Substitutions in a minibinder against an SRPBCC domain-containing protein

The target was an SRPBCC domain-containing protein from Alphaproteobacteria.

Target sequence: MKDIEISRTLGYPREMVWHALTDSGQLAAWLMPNDFRPEVGHRFTFTTKPAPGFDGIVRCEVLELSPPERLVISWRGGGLDTRVSFDLAETDEGTRLTLRHSGFAGLSNVIPRIALGFGWKDLLWKKLPGHLGAAGQSAPVAN

Starting binder sequence: NDDAAFLFEFLLQLNMMLAFAAMQEFFERFERARKRRKERNDRRRNDPRNRRDLRAEEELAEIFLRAAEEAEKKMDRMWDEYQRMEDEEERRR

Modelled complex:
Amino acid sequence: MKDIEISRTLGYPREMVWHALTDSGQLAAWLMPNDFRPEVGHRFTFTTKPAPGFDGIVRCEVLELSPPERLVISWRGGGLDTRVSFDLAETDEGTRLTLRHSGFAGLSNVIPRIALGFGWKDLLWKKLPGHLGAAGQSAPVAN
Amino acid sequence: NDDAAFLFEFLLQLNMMLAFAAMQEFFERFERARKRRKERNDRRRNDPRNRRDLRAEEELAEIFLRAAEEAEKKMDRMWDEYQRMEDEEERRR
Repeated sequence: MKDIEISRTLGYPREMVWHALTDSGQLAAWLMPNDFRPEVGHRFTFTTKPAPGFDGIVRCEVLELSPPERLVISWRGGGLDTRVSFDLAETDEGTRLTLRHSGFAGLSNVIPRIALGFGWKDLLWKKLPGHLGAAGQSAPVAN
Repeated sequence: NDDAAFLFEFLLQLNMMLAFAAMQEFFERFERARKRRKERNDRRRNDPRNRRDLRAEEELAEIFLRAAEEAEKKMDRMWDEYQRMEDEEERRR
């Protein structure tokens, strides 16, 4: 089964992108409500709207955490038992974020994989940059 | 137009979620039946009836995978067009 692999450059410092991926409040703003903590072995959930065959709960565990460059979580729900990795590299223009979603197995995972591929594109092209832009637009006026 | 973009994304996600739920149940049952038959075929290998049944299931799976790949390519083109329209709109601001 083909993995999802998506890369894009975000015009923000790597630490800023890293905090957007590893702070529960920030994740809630651009991804989904959650009880994430940045601790290997921590189990948490993302919650979204239920649908037939899906209770709206993605059950996760932090598998790898290497600040500020790599986060790996498990992703279970809706018939999936998969992993998501986020890799951050510094670039001259900001941060290159690479997302990989892997572990799709069998015919029952084909449609979910396709749907998630577009969901991740929407999040990385729209929601995450929008969140980062809003957080970075408050320039202080010097006193 | 932010309302229009939100509605389009919501309808696309909802439509995929509804189709996903219905098709996932069907394909889970299909995959379980295929695994059970494969396990029986491993015990009764070289039975001509098992080989015909296994080939038919493999042909159905290949047809589904090809159709799913074609649908994914079409949706990739729609995504690219949507991004192009949004980029053009942002440049006009």

All structures and binding outcomes described here were computed rather than measured.

The first trial made Glu9Asp + Gln24Met + Met75Glu in the starting binder, our initial reference, which had no reliable pose from which to read contacts. The variant's predicted binding trailed that of the reference, so it was dropped. It could not be placed reliably either, leaving the decline unexplained.

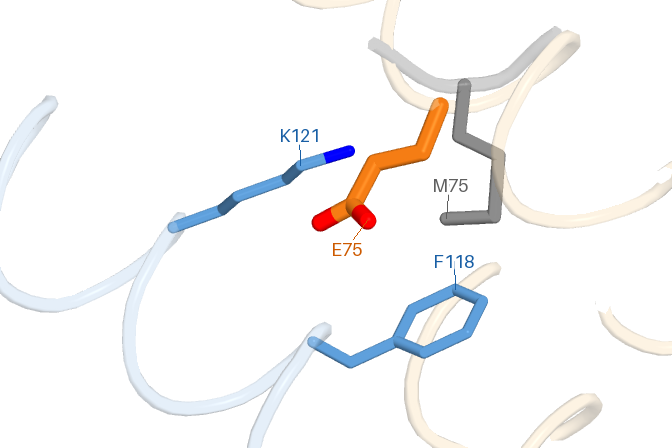
Met75Glu is shown near target Phe118 and Lys121, with the old side chain gray, the new one orange and target residues blue. In every panel, a dashed line is a polar contact in that particular model; the discussion ignores those that don't recur across predictions.

Trial 2 made Phe20Leu + Phe30Trp + Lys74Asn, again with no known contacts to go on. The predicted effect was to improve binding, and this became the reference. A pose emerged with Leu20, on the binder's first helix, against target Ile111, while Trp30 and Asn74 made no lasting contact. Leucine may have fitted that hydrophobic spot better, though any of the three could have helped.

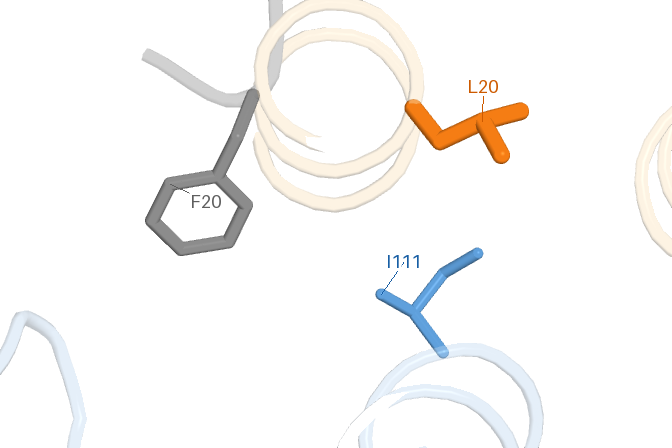
Phe20Leu is shown beside target Ile111.

Trial 3 made Glu72Trp + Met75Ile + Tyr82Ser, all on the second helix. Glu72 had formed a salt bridge with target Arg113 and touched Ile114, while Met75 and Tyr82 had rested on target Phe118 and Lys126, respectively. With these in place, predicted binding fell sharply. No clear pose remained, perhaps because a charge pair and the packing along the helix were disturbed together.

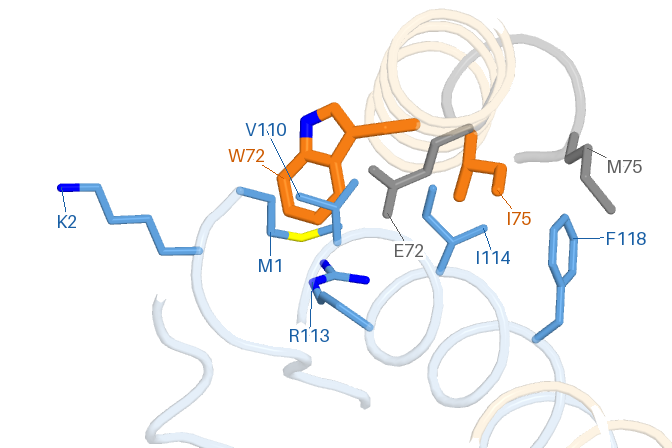
Glu72Trp and Met75Ile are shown with target residues including Arg113, Ile114 and Phe118.

Trial 4 was Met17Asn + Phe64Gln + Ala68Met. Met17 had lain against target Ile114 and Ala115, Phe64 had met target Val110 and Ile111, and Ala68 had grazed the same patch. The predicted change in binding was a large decrease. The variant had no dependable pose. Polar amides probably suited this greasy surface poorly, and methionine may have crowded the space that alanine had occupied.

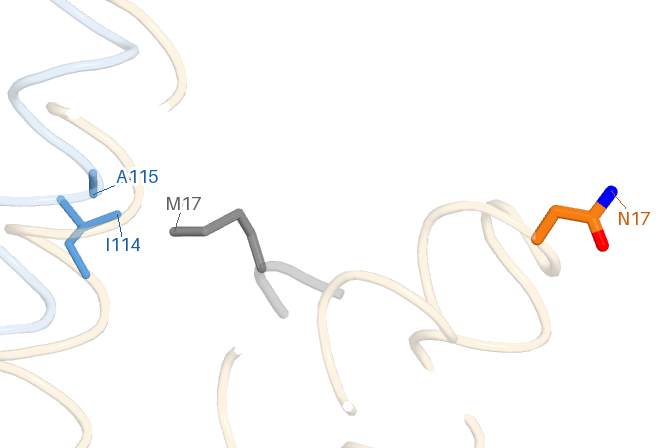
Met17Asn is shown with target Ile114 and Ala115.

Trial 5 brought Met17Ala + Trp79Phe + Glu86Tyr. Met17 had touched target Ile114 and Ala115, Trp79 had leaned on target Lys121, Asp122 and Trp125, and Glu86 had formed a salt bridge with target Lys126. This variant was predicted to be a weaker binder than the reference. Its placement was uncertain. Lost packing or the lost charge pair could have been responsible, but their effects could not be separated.

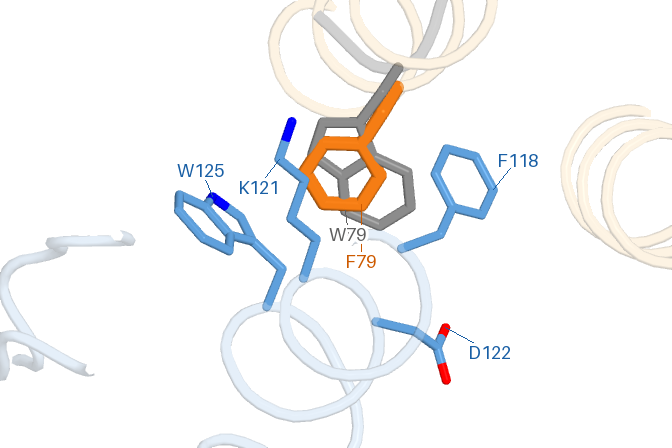
Trp79Phe is shown among target Phe118, Lys121, Asp122 and Trp125.

Trial 6 made Leu11Arg + Met23Leu + Arg40Ala, at first-helix positions with no consistent target contact. These appeared to improve predicted binding greatly, and all were carried into the new reference. Leu23 now sat against target Ile111, and the binder's unchanged Met16 reached target Phe118, while Arg11 and Ala40 made no stable contact. A better-seated first helix was a plausible reason, although no substitution was tested alone.

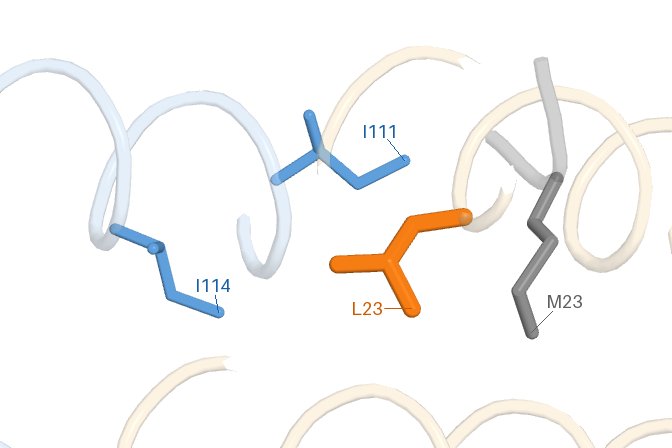
Met23Leu is shown with target Ile111 and Ile114.

Trial 7 made Phe27Leu + Ala33Val + Ala61Gly. Phe27 had covered target Leu107 and Ser108, Ala61 had just brushed that leucine, and Ala33 had no regular partner. Predicted binding trailed far behind that of the reference, and the pose became uncertain. The smaller side chain at 27 may have covered less of the target, and glycine may have loosened the binder's second helix.

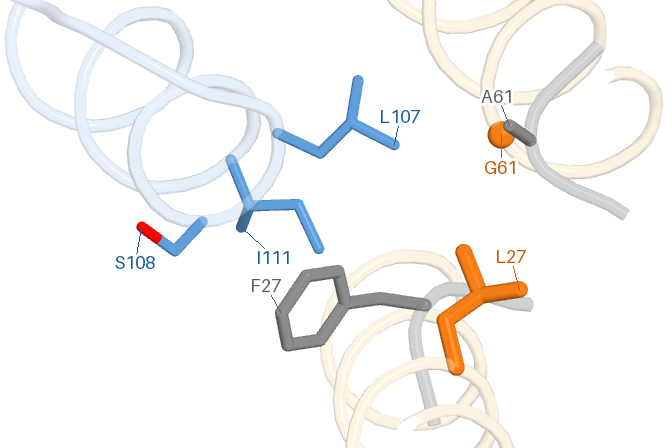
Phe27Leu and Ala61Gly are shown with target Leu107, Ser108 and Ile111.

Trial 8 combined Ala22Tyr + Trp79Phe + Glu90Lys. Of the old residues, only Trp79 had steadily touched the target, at Lys121 and Trp125. The modelled effect was to reduce binding greatly. No trustworthy pose remained, and the contacts did not settle why. Position 79 was not necessarily the cause, since added bulk or a reversed charge elsewhere can affect how a binder's helices sit together.

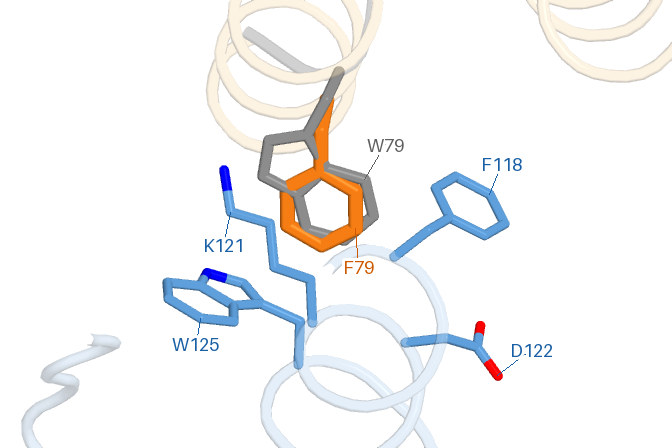
Trp79Phe is shown beside target Phe118, Lys121, Asp122 and Trp125.

Trial 9 was Leu12Met + Asp53Leu + Gln83Met. Gln83 had rested on target Trp125, and the other two had no persistent contact. With these in place, predicted binding fell steeply. Met83 still met that tryptophan, but the binder shifted. Its Met17 and Glu28 picked up target Ile114 and Ser108, respectively, while Met16 lost target Phe118, Leu23 lost target Ile111 and Phe27 lost target Ser108. The new contacts probably failed to make up for the old packing.

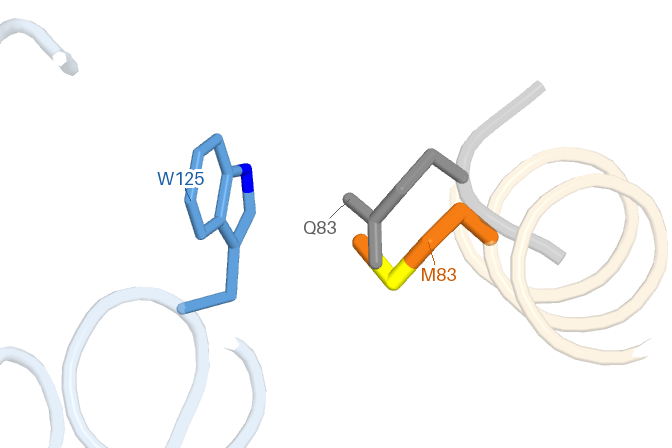
Gln83Met is shown against target Trp125.

Trial 10 made Met16Ala + Arg29Ala + Glu86Tyr. Met16 had touched target Phe118, Glu86 had paired with target Lys126, and Arg29 had no lasting partner. The computed change in binding was a large decrease, with no clear pose. Alanine probably could not reach as far as methionine, and tyrosine lacked the charge for a salt bridge, so either loss may have mattered.

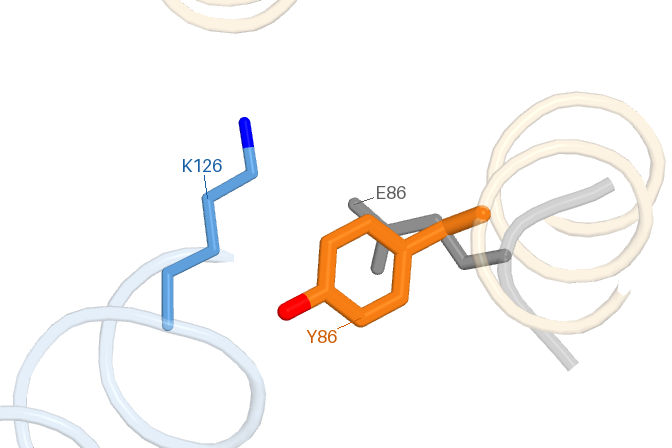
Glu86Tyr is shown beside target Lys126.

Trial 11 made Asp2Val + Glu62Arg + Trp79Phe. Trp79 had lain against target Lys121 and Trp125, while neither acidic residue had a stable contact. This variant was predicted to bind about as well as the reference, which was kept. Phe79 retained both partners and also touched target Phe118. A smaller aromatic ring thus seemed adequate here, which pointed to the accompanying substitutions as the likelier trouble in trials 5 and 8.

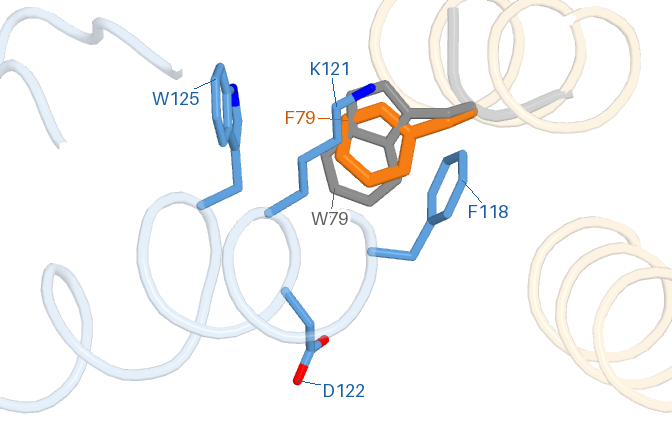
Trp79Phe is shown with target Phe118, Lys121, Asp122 and Trp125.

Trial 12 combined Met16Ala + Ala19Gly + Trp79Phe. Met16 had contacted target Phe118, Trp79 had contacted target Lys121 and Trp125, and Ala19 had no regular contact. The set appeared to impair predicted binding severely, and the binder could not be placed with confidence. Since Phe79 had just been tolerated, suspicion fell on the shortened side chain at 16, the helix-weakening glycine at 19, or both.

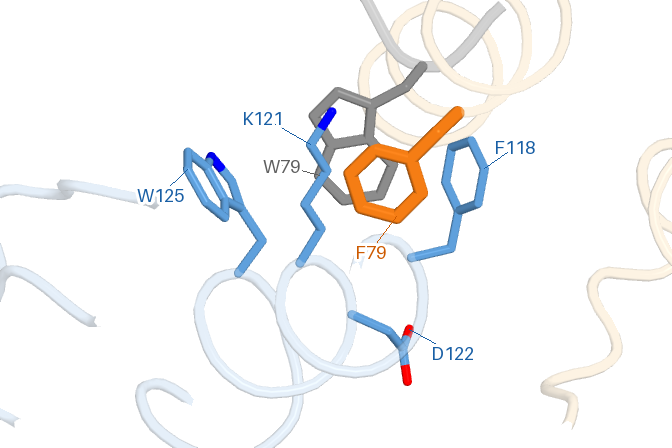
Target Phe118, Lys121, Asp122 and Trp125 are shown around Trp79Phe.

Trial 13 was Leu20Phe + Trp79Asp + Gln83Phe. In this reference Leu20 sat on target Ala115, Trp79 on target Lys121 and Trp125, and Gln83 on the same target tryptophan. Predicted binding lagged far behind that of the reference, without a reliable pose. Aspartate offered no broad surface to replace the ring and may have been repelled by target Asp122. Restoring Phe20 may also have undone part of the gain from trial 2.

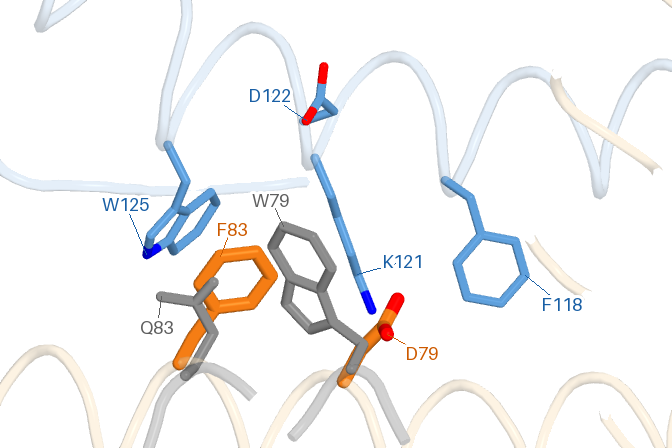
Trp79Asp and Gln83Phe are shown with target Phe118, Lys121, Asp122 and Trp125.

Trial 14 made Leu23Met + Glu72Leu + Tyr82Ala. Leu23 had touched target Ile111, Glu72 had engaged target Arg113 and Ile114, and Tyr82 had lain along target Lys126 and hydrogen-bonded to it. The predicted effect was to reduce binding greatly. The pose was unresolved. Removing the groups that made a salt bridge and a hydrogen bond was a plausible cause, as was the return to methionine at 23.

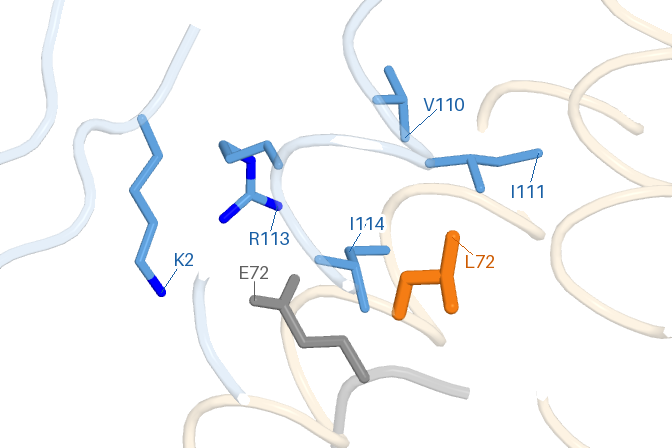
Glu72Leu is shown with target residues including Val110, Arg113 and Ile114.

Trial 15 brought Leu20Ile + Trp30Met + Glu86Ala. Leu20 had met target Ala115, Trp30 by now rested on target Leu107, and Glu86 had paired with target Lys126. With these in place, modelled binding dropped a long way. No convincing pose was found. The binder may have lost its grip at both ends of the site, and isoleucine, which branches closer to the backbone, may have fitted differently from leucine.

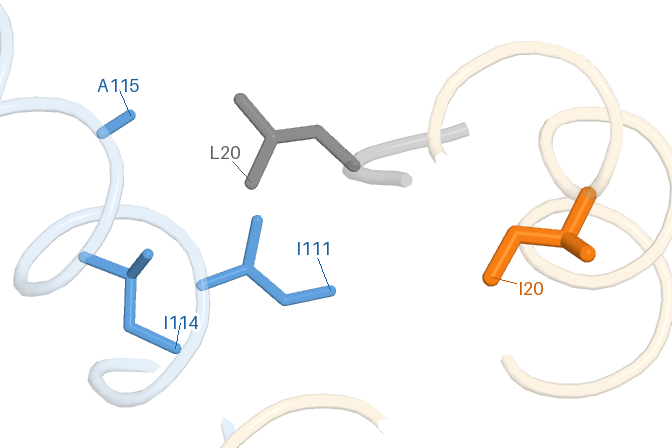
Leu20Ile is shown with target Ile111, Ile114 and Ala115.

Trial 16 made Leu20Met + Met75Lys + Glu86Gln, where the old residues had contacted target Ala115, Phe118 and Lys126, respectively. The predicted change in binding was a large decrease, and no new contacts could be assigned. Lysine probably suited the hydrophobic contact poorly, especially with target Lys121 nearby, while glutamine kept the shape of glutamate but gave up its charge.

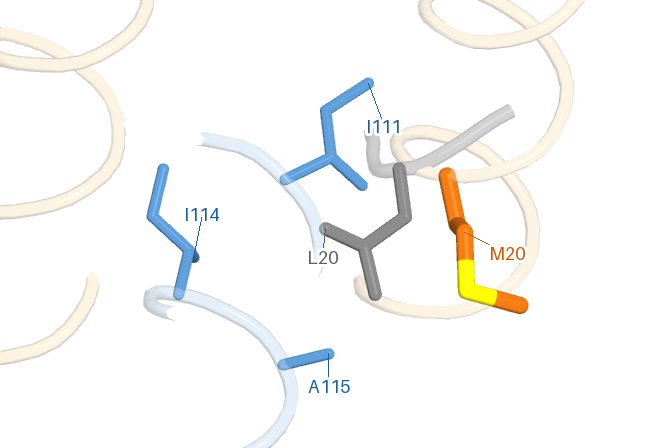
Leu20Met is shown beside target Ile111, Ile114 and Ala115.

Trial 17 was Leu20Glu + Leu65Ile + Glu72Asp. Leu20 had touched target Ala115, Leu65 had touched target Leu107, and Glu72 had bridged to target Arg113 while lying against Ile114. This variant was predicted to be a much weaker binder than the reference, and it had no settled pose. Burying a charge at 20 was probably costly, and the shorter aspartate may have struggled to reach the arginine.

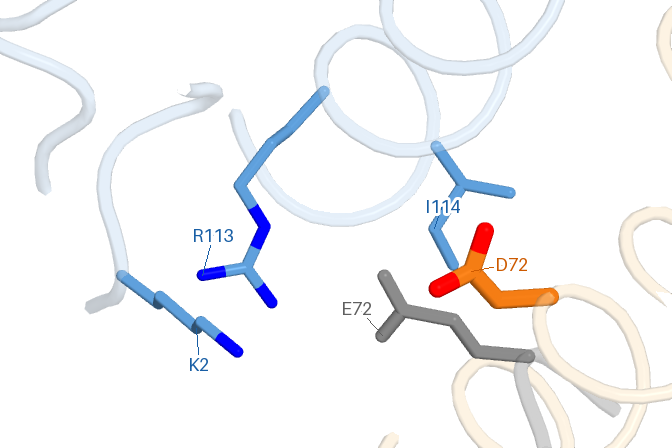
Glu72Asp is shown with target Lys2, Arg113 and Ile114.

Trial 18 combined Met75Phe + Asp76Met + Trp79Gln. Met75 had rested on target Phe118, Asp76 had formed a salt bridge with target Lys121, and Trp79 had covered that lysine and target Trp125. These appeared to impair predicted binding badly, leaving the placement uncertain. Losing a charge pair and an aromatic face around the same lysine may have been the reason, and the rigid ring at 75 may have added crowding.

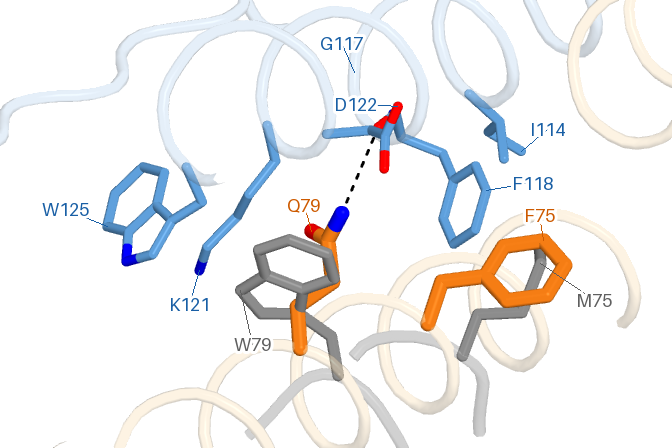
Trp79Gln and Met75Phe are shown with target residues including Phe118, Lys121 and Trp125.

The best design overall came from trial 6 and carried Phe20Leu + Phe30Trp + Lys74Asn together with Leu11Arg + Met23Leu + Arg40Ala. It was predicted to bind far better than the starting binder, with a confidently modelled interface.

Final binder sequence: NDDAAFLFEFRLQLNMMLALAALQEFFERWERARKRRKEANDRRRNDPRNRRDLRAEEELAEIFLRAAEEAEKNMDRMWDEYQRMEDEEERRR

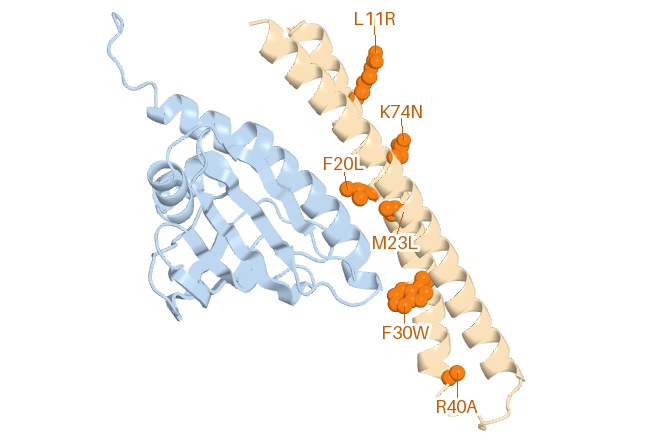
The whole final complex is shown with the target pale blue, the binder pale orange and the side chains that differ from the start as orange spheres.

So what did this target want? The predictions favored two binder helices lying along its helical stretch from Leu107 to Lys126. The first supplied hydrophobic side chains: Met16 against target Phe118, Leu20 against target Ala115, Leu23 against target Ile111, and the rings of Phe27 and Trp30 around target Leu107. The second added Phe64 and Leu65 at that same end, Met75 against target Phe118, and Gln83 against target Trp125. Position 79 seemed to need an aromatic ring, either tryptophan or phenylalanine, over target Lys121 and Trp125.

The predictions also favored acids facing the target's positive charges, with binder Glu72, Asp76 and Glu86 paired to target Arg113, Lys121 and Lys126, respectively, and binder Tyr82 hydrogen-bonded to the last of these. Binder Glu9 remained near the like charge of target Asp122, at unknown cost. Variants fared poorly when they removed the paired acids, put polar or charged groups on the hydrophobic face, cut its side chains back to alanine, or introduced glycine into a helix. Because substitutions always came in groups, the predictions supported this overall pattern more firmly than any single residue choice.